Engineer: The target is the ribosomal silencing factor RsfS.

Target sequence: MTTTPDTLTPADVARLAVDLAADKLASDIVMLDLRELTVFADYFVVMTADSVRQIEALEEDLSDAMEEAGVARHHREGTPASGWVLLDFADVIVHIFGPEEREFFGLERLWSRAPQVVRIL

Starting binder: LNEREELAVEQMGYLIEKMLKKAFENPEVDPEEMLEEVLEYVKEFANGNEELFEALKRKAKEFYEELKAQ

A model of the two together, with the target as the first chain:
Amino acid sequence: MTTTPDTLTPADVARLAVDLAADKLASDIVMLDLRELTVFADYFVVMTADSVRQIEALEEDLSDAMEEAGVARHHREGTPASGWVLLDFADVIVHIFGPEEREFFGLERLWSRAPQVVRIL
Amino acid sequence: LNEREELAVEQMGYLIEKMLKKAFENPEVDPEEMLEEVLEYVKEFANGNEELFEALKRKAKEFYEELKAQ
């Protein structure tokens, strides 16, 4: 079945993360399409939160929204206080950065060849 | 390593582990070729920071050997 109404595609999961991040006023939201570059994930969703409290809220809200949508969270790495939280939803990996941490780590450089399917400033 | 570099080892280490696990799970992927690709990612991520590069390289090789032994 190429269209299954009771499960989200990886693209749907990534867009859910983008839409929720935008609704919760994260900034510089990017959806990277990794499907032609790697086998370990289909999409990265990267976003900036201006405070530890905002990172914490985004993590909770994303995890709750994914659970309600029937999307299992496989793993969480990092903490809001550290400025980099990674949420693994299998084929979609969400990265929540503080502003300084996003610049310092430069994670997006590794996949600079990936199409940016979505970009919200 | 400072605190940001230790965080990088943890976060990038998880991505490394996921890449390597996928290679061993997929018969179409050669795990040795995946390790080589991972090490190129690690080198670019470390961006000239030799101590960070060596820590991530060691972590990648350790995960590879653990998965190979399973």

Analyst: All the structures and binding outcomes here are computed predictions, and none has been measured.

Engineer: The binder's Met12, in helix 1, rests against target Leu110. What does M12V do?

Analyst: It is predicted to be deleterious. Valine only grazes target Trp84 and seems too short to reach Leu110. Binder Asn47 gains contact with target Arg109, but target Trp111 loses its packing with binder Met19 and its hydrogen bond with binder Tyr41.

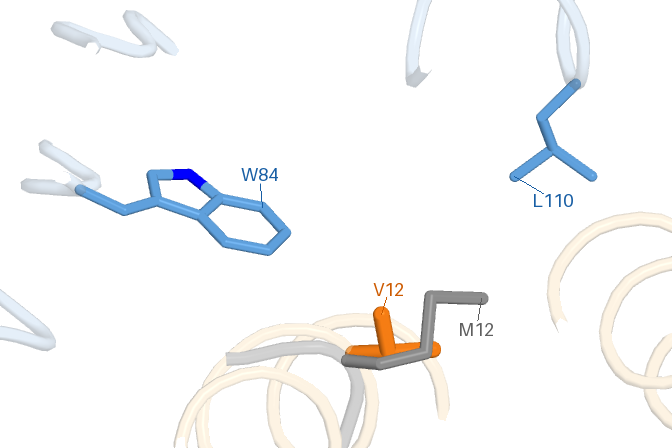
M12V, with the old side chain in gray, the new one in orange, and target Trp84 and Leu110 in blue. These views use one predicted model apiece and draw its polar contacts as dashes; a bond that most other predictions lack is treated as absent in the text.

Engineer: Binder Ala8, in the same helix, sits against target Phe105. How does A8Q fare?

Analyst: The mutant is a poorer predicted binder. Glutamine still touches Phe105, but binder Gln11 loses its hydrogen bond to the backbone of target Gly78. Accommodating the new side chain may shift the helix.

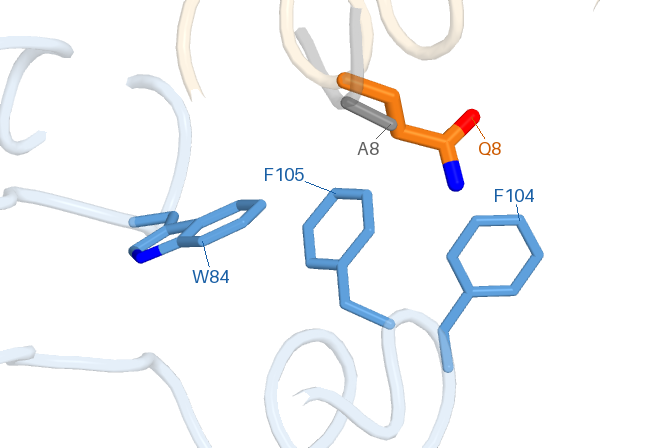
A8Q beside target Trp84, Phe104 and Phe105.

Engineer: That Gln11 hydrogen-bonds to the backbone of target Glu77, Gly78 and Trp84, and lies against Glu77 and Trp84. What about Q11Y?

Analyst: It is predicted to destabilize the complex. Tyrosine keeps only the packing against Trp84. Its rigid ring probably cannot stand in for an amide that both donates and accepts hydrogen bonds.

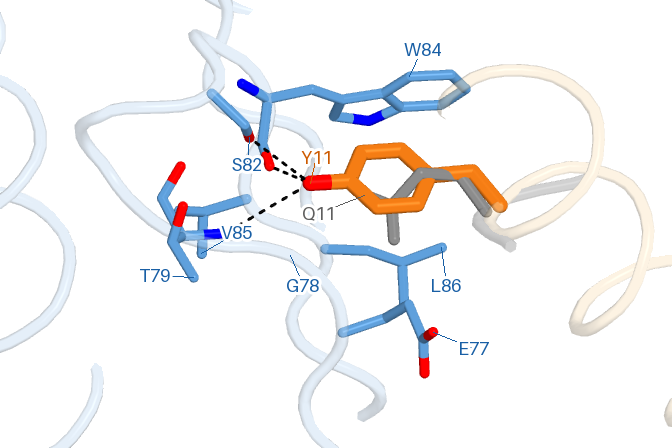
Q11Y with target Glu77, Gly78 and Trp84.

Engineer: In helix 2, binder Phe45 nestles among target Trp84, Phe105 and Leu110. What happens with F45R?

Analyst: It is predicted to be strongly deleterious. Arginine touches Phe105 and bonds to its backbone, but leaves Trp84 and Leu110 and comes close to target Arg109. Binder Gln11, Met12 and Leu15 lose contacts too. Lost hydrophobic packing and repulsion between positive charges are the likely causes.

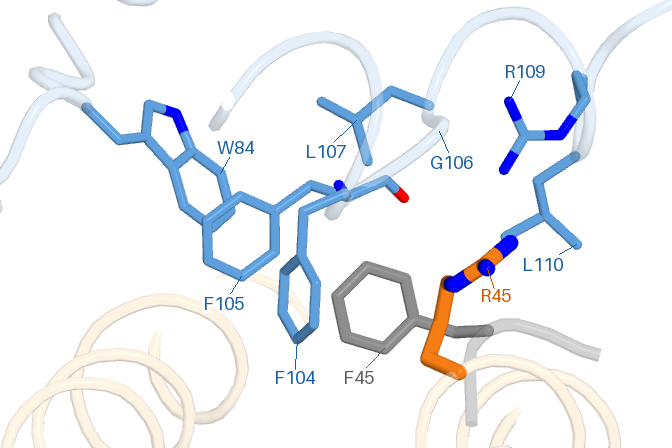
F45R among target Trp84, Phe105, Arg109 and Leu110.

Engineer: Leu1, at the binder's N-terminus, has no lasting contact with the target. Does L1M matter?

Analyst: The change is predicted to be beneficial, and this mutant becomes the incumbent, the design that further changes are made on and compared with. Methionine has no lasting contact either, so the interface does not explain the gain.

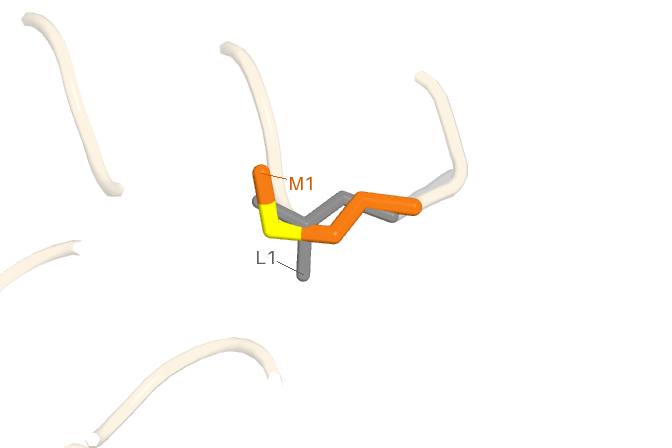
L1M, with no target residue near enough to be drawn.

Engineer: Binder Leu15, in helix 1, lies against target Phe44 and Leu86. And L15R?

Analyst: It is a far poorer predicted binder than the incumbent. The mutant cannot be placed reliably on the target, so there are no new contacts to describe. Burying a charge in this hydrophobic patch is presumably costly.

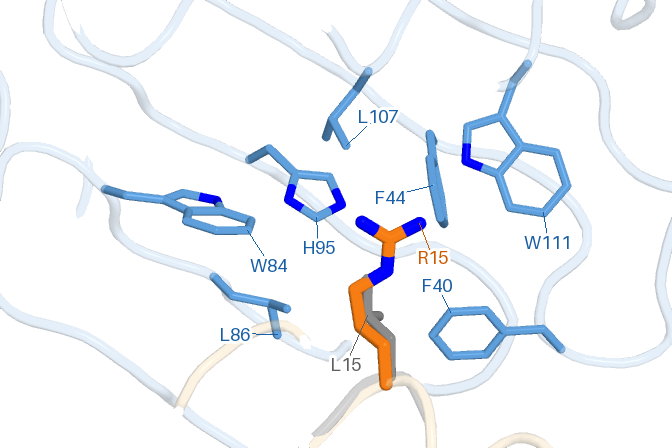
L15R with target Phe44, Leu86 and His95.

Engineer: Next door, binder Tyr14 touches target His75, Leu86 and Asp88, and hydrogen-bonds to Asp88. How does Y14V compare?

Analyst: It is inferior by the score. Valine keeps His75 and Leu86 and adds target Glu77, but no longer reaches Asp88. The ring's reach and its hydroxyl are probably missed.

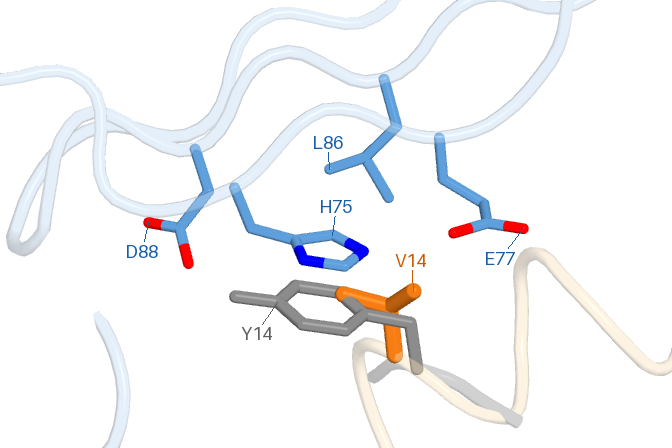
Y14V with target His75, Glu77, Leu86 and Asp88.

Engineer: Binder Lys22, late in helix 1, leans on target Phe40. What does K22F give?

Analyst: A poorer predicted binder. Phenylalanine touches target Val39 as well as Phe40, but binder Met19 parts from target Trp111. That loss may outweigh the added packing.

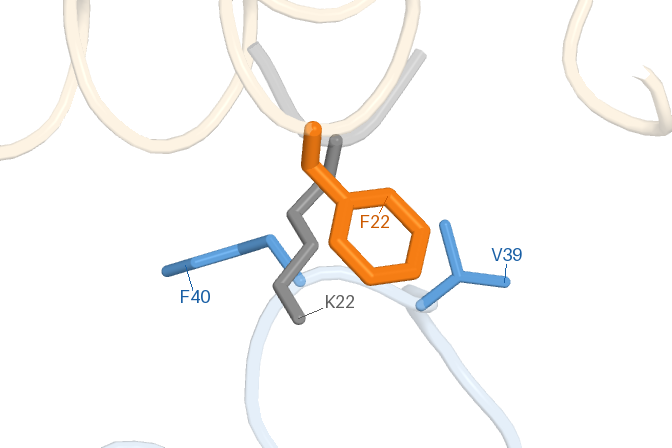
K22F beside target Val39 and Phe40.

Engineer: Back at binder Ala8, against target Phe105, what about A8L?

Analyst: It is predicted to destabilize the complex greatly. Leucine keeps the Phe105 contact, but binder Gln11 loses its bond to the backbone of target Glu77. Target Trp111 also loses binder Met19's packing and binder Tyr41's hydrogen bond. The branched side chain may wedge the surfaces apart.

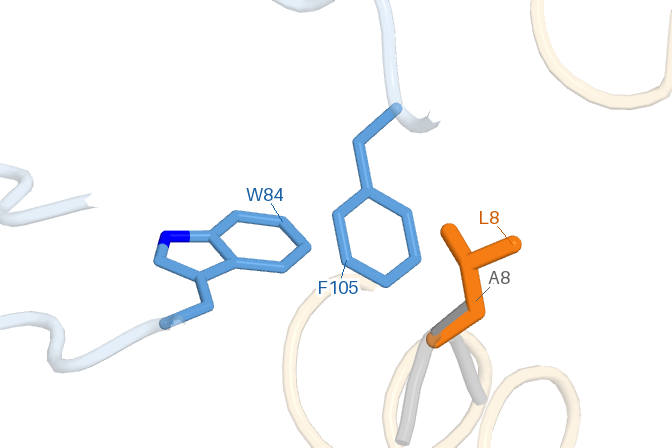
A8L beside target Trp84 and Phe105.

Engineer: Binder Glu37, in helix 2, just brushes target Leu37. What is the effect of E37W?

Analyst: The mutant is far inferior by the score. Tryptophan finds no stable partner on the target, and binder Gln11 loses its bond to the backbone of target Gly78. These contacts do not account for so large a drop.

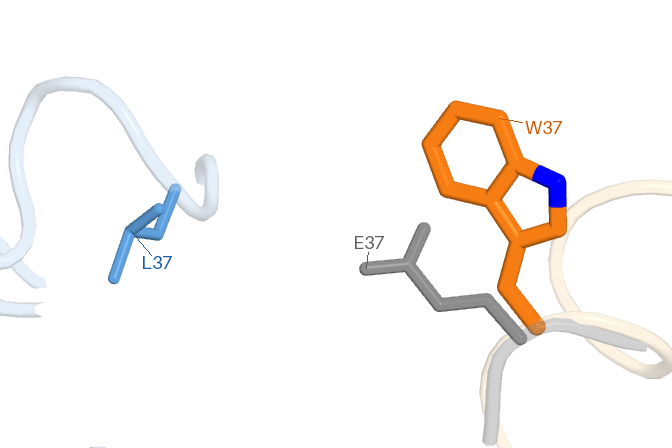
E37W near target Leu37.

Engineer: Binder Met19, in helix 1, spans target Phe40 and Trp111. Is M19L tolerated?

Analyst: It is predicted to be deleterious. Leucine keeps Phe40 but trades Trp111 for target Val39. On the binder, Tyr14 and Leu15 gain contacts while Met12, Lys18 and Lys22 lose some. Methionine's longer, flexible chain probably fits this gap better.

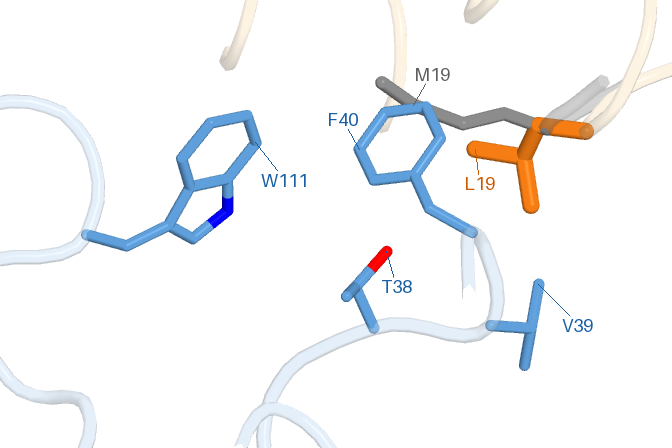
M19L with target Val39, Phe40 and Trp111.

Engineer: Binder Glu10, also in helix 1, sits near target Glu77. What does E10R do?

Analyst: It is predicted to stabilize the complex, and it joins L1M in the incumbent. Arginine lies against Glu77. The likely benefit is that a repelling pair of negative charges gives way to a complementary pair.

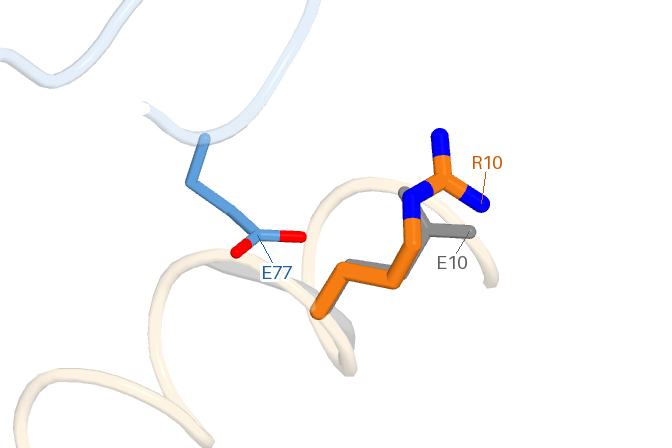
E10R beside target Glu77.

Engineer: Binder Ala8 still touches target Phe105. How does A8Y fare?

Analyst: It is predicted to be strongly deleterious. Tyrosine touches target Trp84 and Phe105, and binder Phe45 reaches target Trp111. However, binder Gln11 loses its bonds to the backbone of target Glu77 and Gly78, and binder Met12 leaves target Leu110. The ring appears to make room at its neighbors' expense.

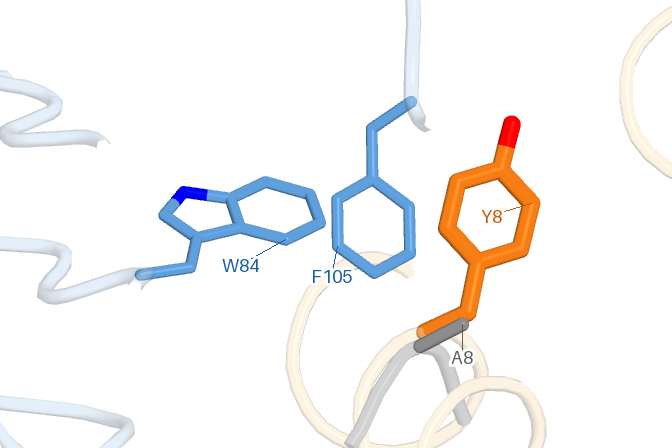
A8Y with target Trp84 and Phe105.

Engineer: And Y14Q, replacing the binder tyrosine that meets target His75, Leu86 and Asp88?

Analyst: That mutant is a much poorer predicted binder. Glutamine touches His75 and Leu86 and hydrogen-bonds to His75, while binder Leu15 gains target His95. As with valine, the Asp88 contact disappears, which suggests that a hydrogen bond elsewhere cannot replace the ring and its link to Asp88.

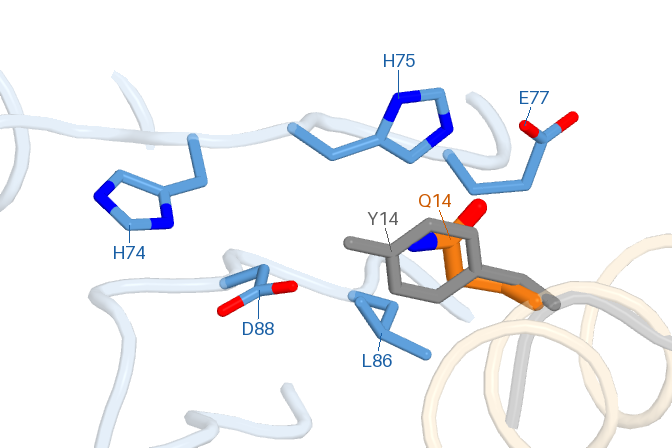
Y14Q with target His75, Leu86 and Asp88.

Engineer: What about A8M, again at the binder alanine facing target Phe105?

Analyst: It is predicted to be neutral, and the incumbent stays. Methionine touches Phe105, but binder Phe45 no longer does, and binder Gln11 loses its bond to the backbone of target Glu77. Salt bridges form from binder Arg10 to target Glu77 and from binder Glu44 to target Arg109. These, with methionine's flexibility, may offset the crowding.

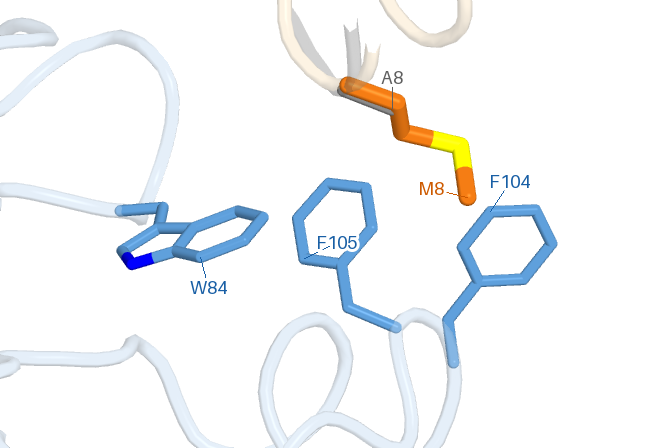
A8M beside target Trp84, Phe104 and Phe105.

Engineer: Binder Glu37 has only its glancing contact with target Leu37. What does E37M give?

Analyst: It is about level with the incumbent by the score and is not kept. Methionine likewise only brushes Leu37. The position seems to contribute little directly, although the tryptophan mutant shows it cannot take just anything.

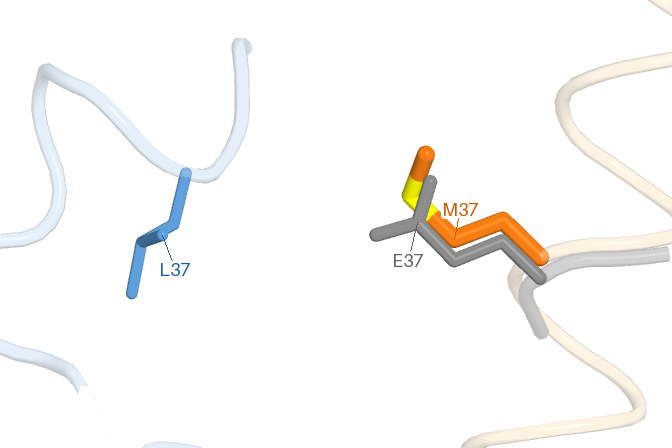
E37M near target Leu37.

Engineer: How about F45W, where the binder's phenylalanine meets target Trp84, Phe105 and Leu110?

Analyst: The change is predicted to destabilize the complex. Tryptophan keeps those partners and adds a hydrogen bond to Phe105's backbone. Yet target Trp111 loses its packing with binder Met19 and its bond to binder Tyr41, so the larger ring may displace the adjoining interface.

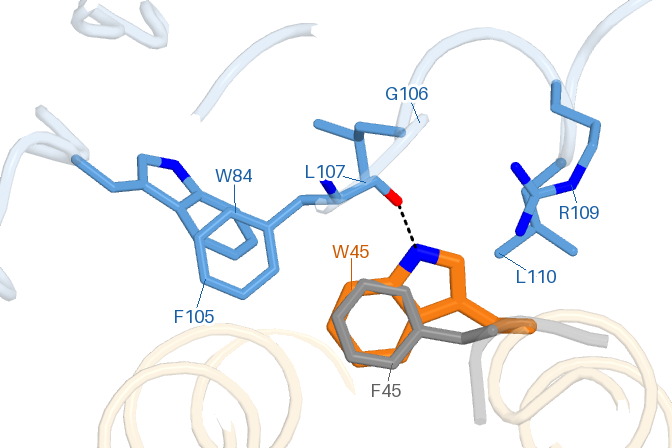
F45W among target Trp84, Phe105 and Leu110.

Engineer: A8G removes the binder methyl group that touches target Phe105. What follows?

Analyst: The mutant is superior by the score and becomes the incumbent. Glycine only skims target Trp84 and Phe105, while binder Phe45 gains contact with target Leu107. Since no larger residue tried here helps, space is probably tight, and glycine may let the binder settle closer despite its usual cost to a helix.

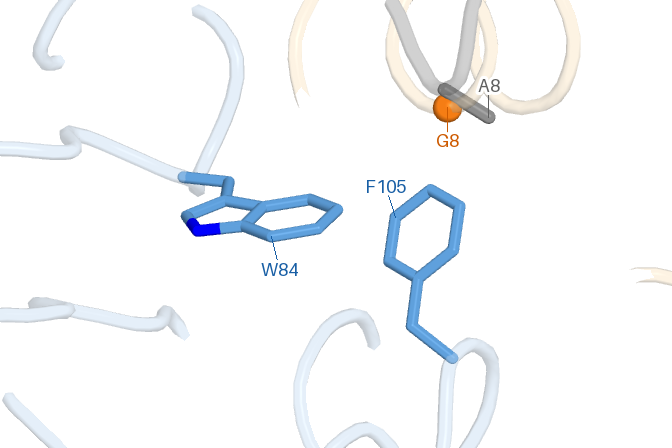
A8G beside target Trp84 and Phe105.

Engineer: With Gly8 in place, binder Met12 still rests on target Leu110. What does M12V do now?

Analyst: It is again predicted to be deleterious. Valine hardly reaches target Trp84, and binder Phe45 loses target Trp84 and Leu107. Methionine may both cover Leu110 and help position Phe45.

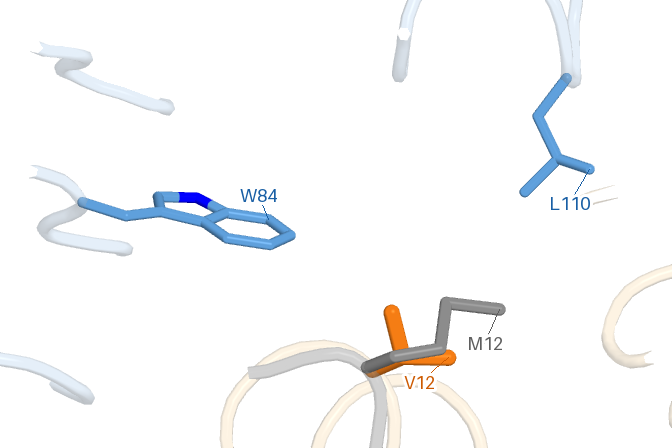
M12V with target Trp84 and Leu110.

Engineer: Which design is best overall?

Analyst: The one carrying L1M, A8G and E10R, a far better predicted binder than the start, with a confidently modelled interface.

Final binder: MNEREELGVRQMGYLIEKMLKKAFENPEVDPEEMLEEVLEYVKEFANGNEELFEALKRKAKEFYEELKAQ

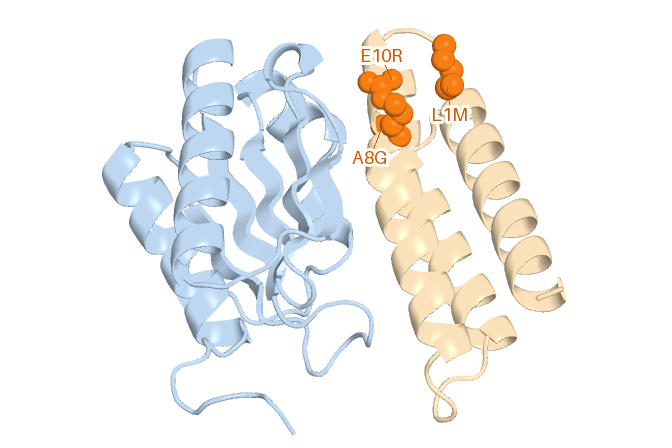
The whole final complex, with the target in pale blue, the binder in pale orange, and the changes L1M, A8G and E10R as orange spheres.

Engineer: What does this target want from a binder?

Analyst: The predictions favor a closely fitted hydrophobic center. Binder Leu15 covers target Phe44, Leu86 and His95, and binder Phe45 sits among target Trp84, Phe105, Leu107 and Leu110. Long, flexible methionines at binder positions 12 and 19 reach target Leu110 and Trp111 respectively. Position 8 does best with glycine.

Around that center, they favor well-placed polar groups: binder Gln11 bonding to the target backbone, binder Tyr14 bonding to target Asp88, and binder Arg10 in place of an acid near target Glu77. The final model also has salt bridges from binder Arg4 to target Glu100 and Glu101, binder Lys18 to target Asp88, and binder Glu44 to target Arg109, plus binder Tyr41's bond to target Trp111, though no mutant tests those positions directly.

On the binder, the predictions disfavor arginine at 15 or 45, branched replacements for Met12 and Met19, leucine, tyrosine or glutamine at 8, phenylalanine at 22, and tryptophan at 37 or 45. A new local contact tends not to pay when it comes at the cost of Gln11's hydrogen bonds or the packing around target Trp111.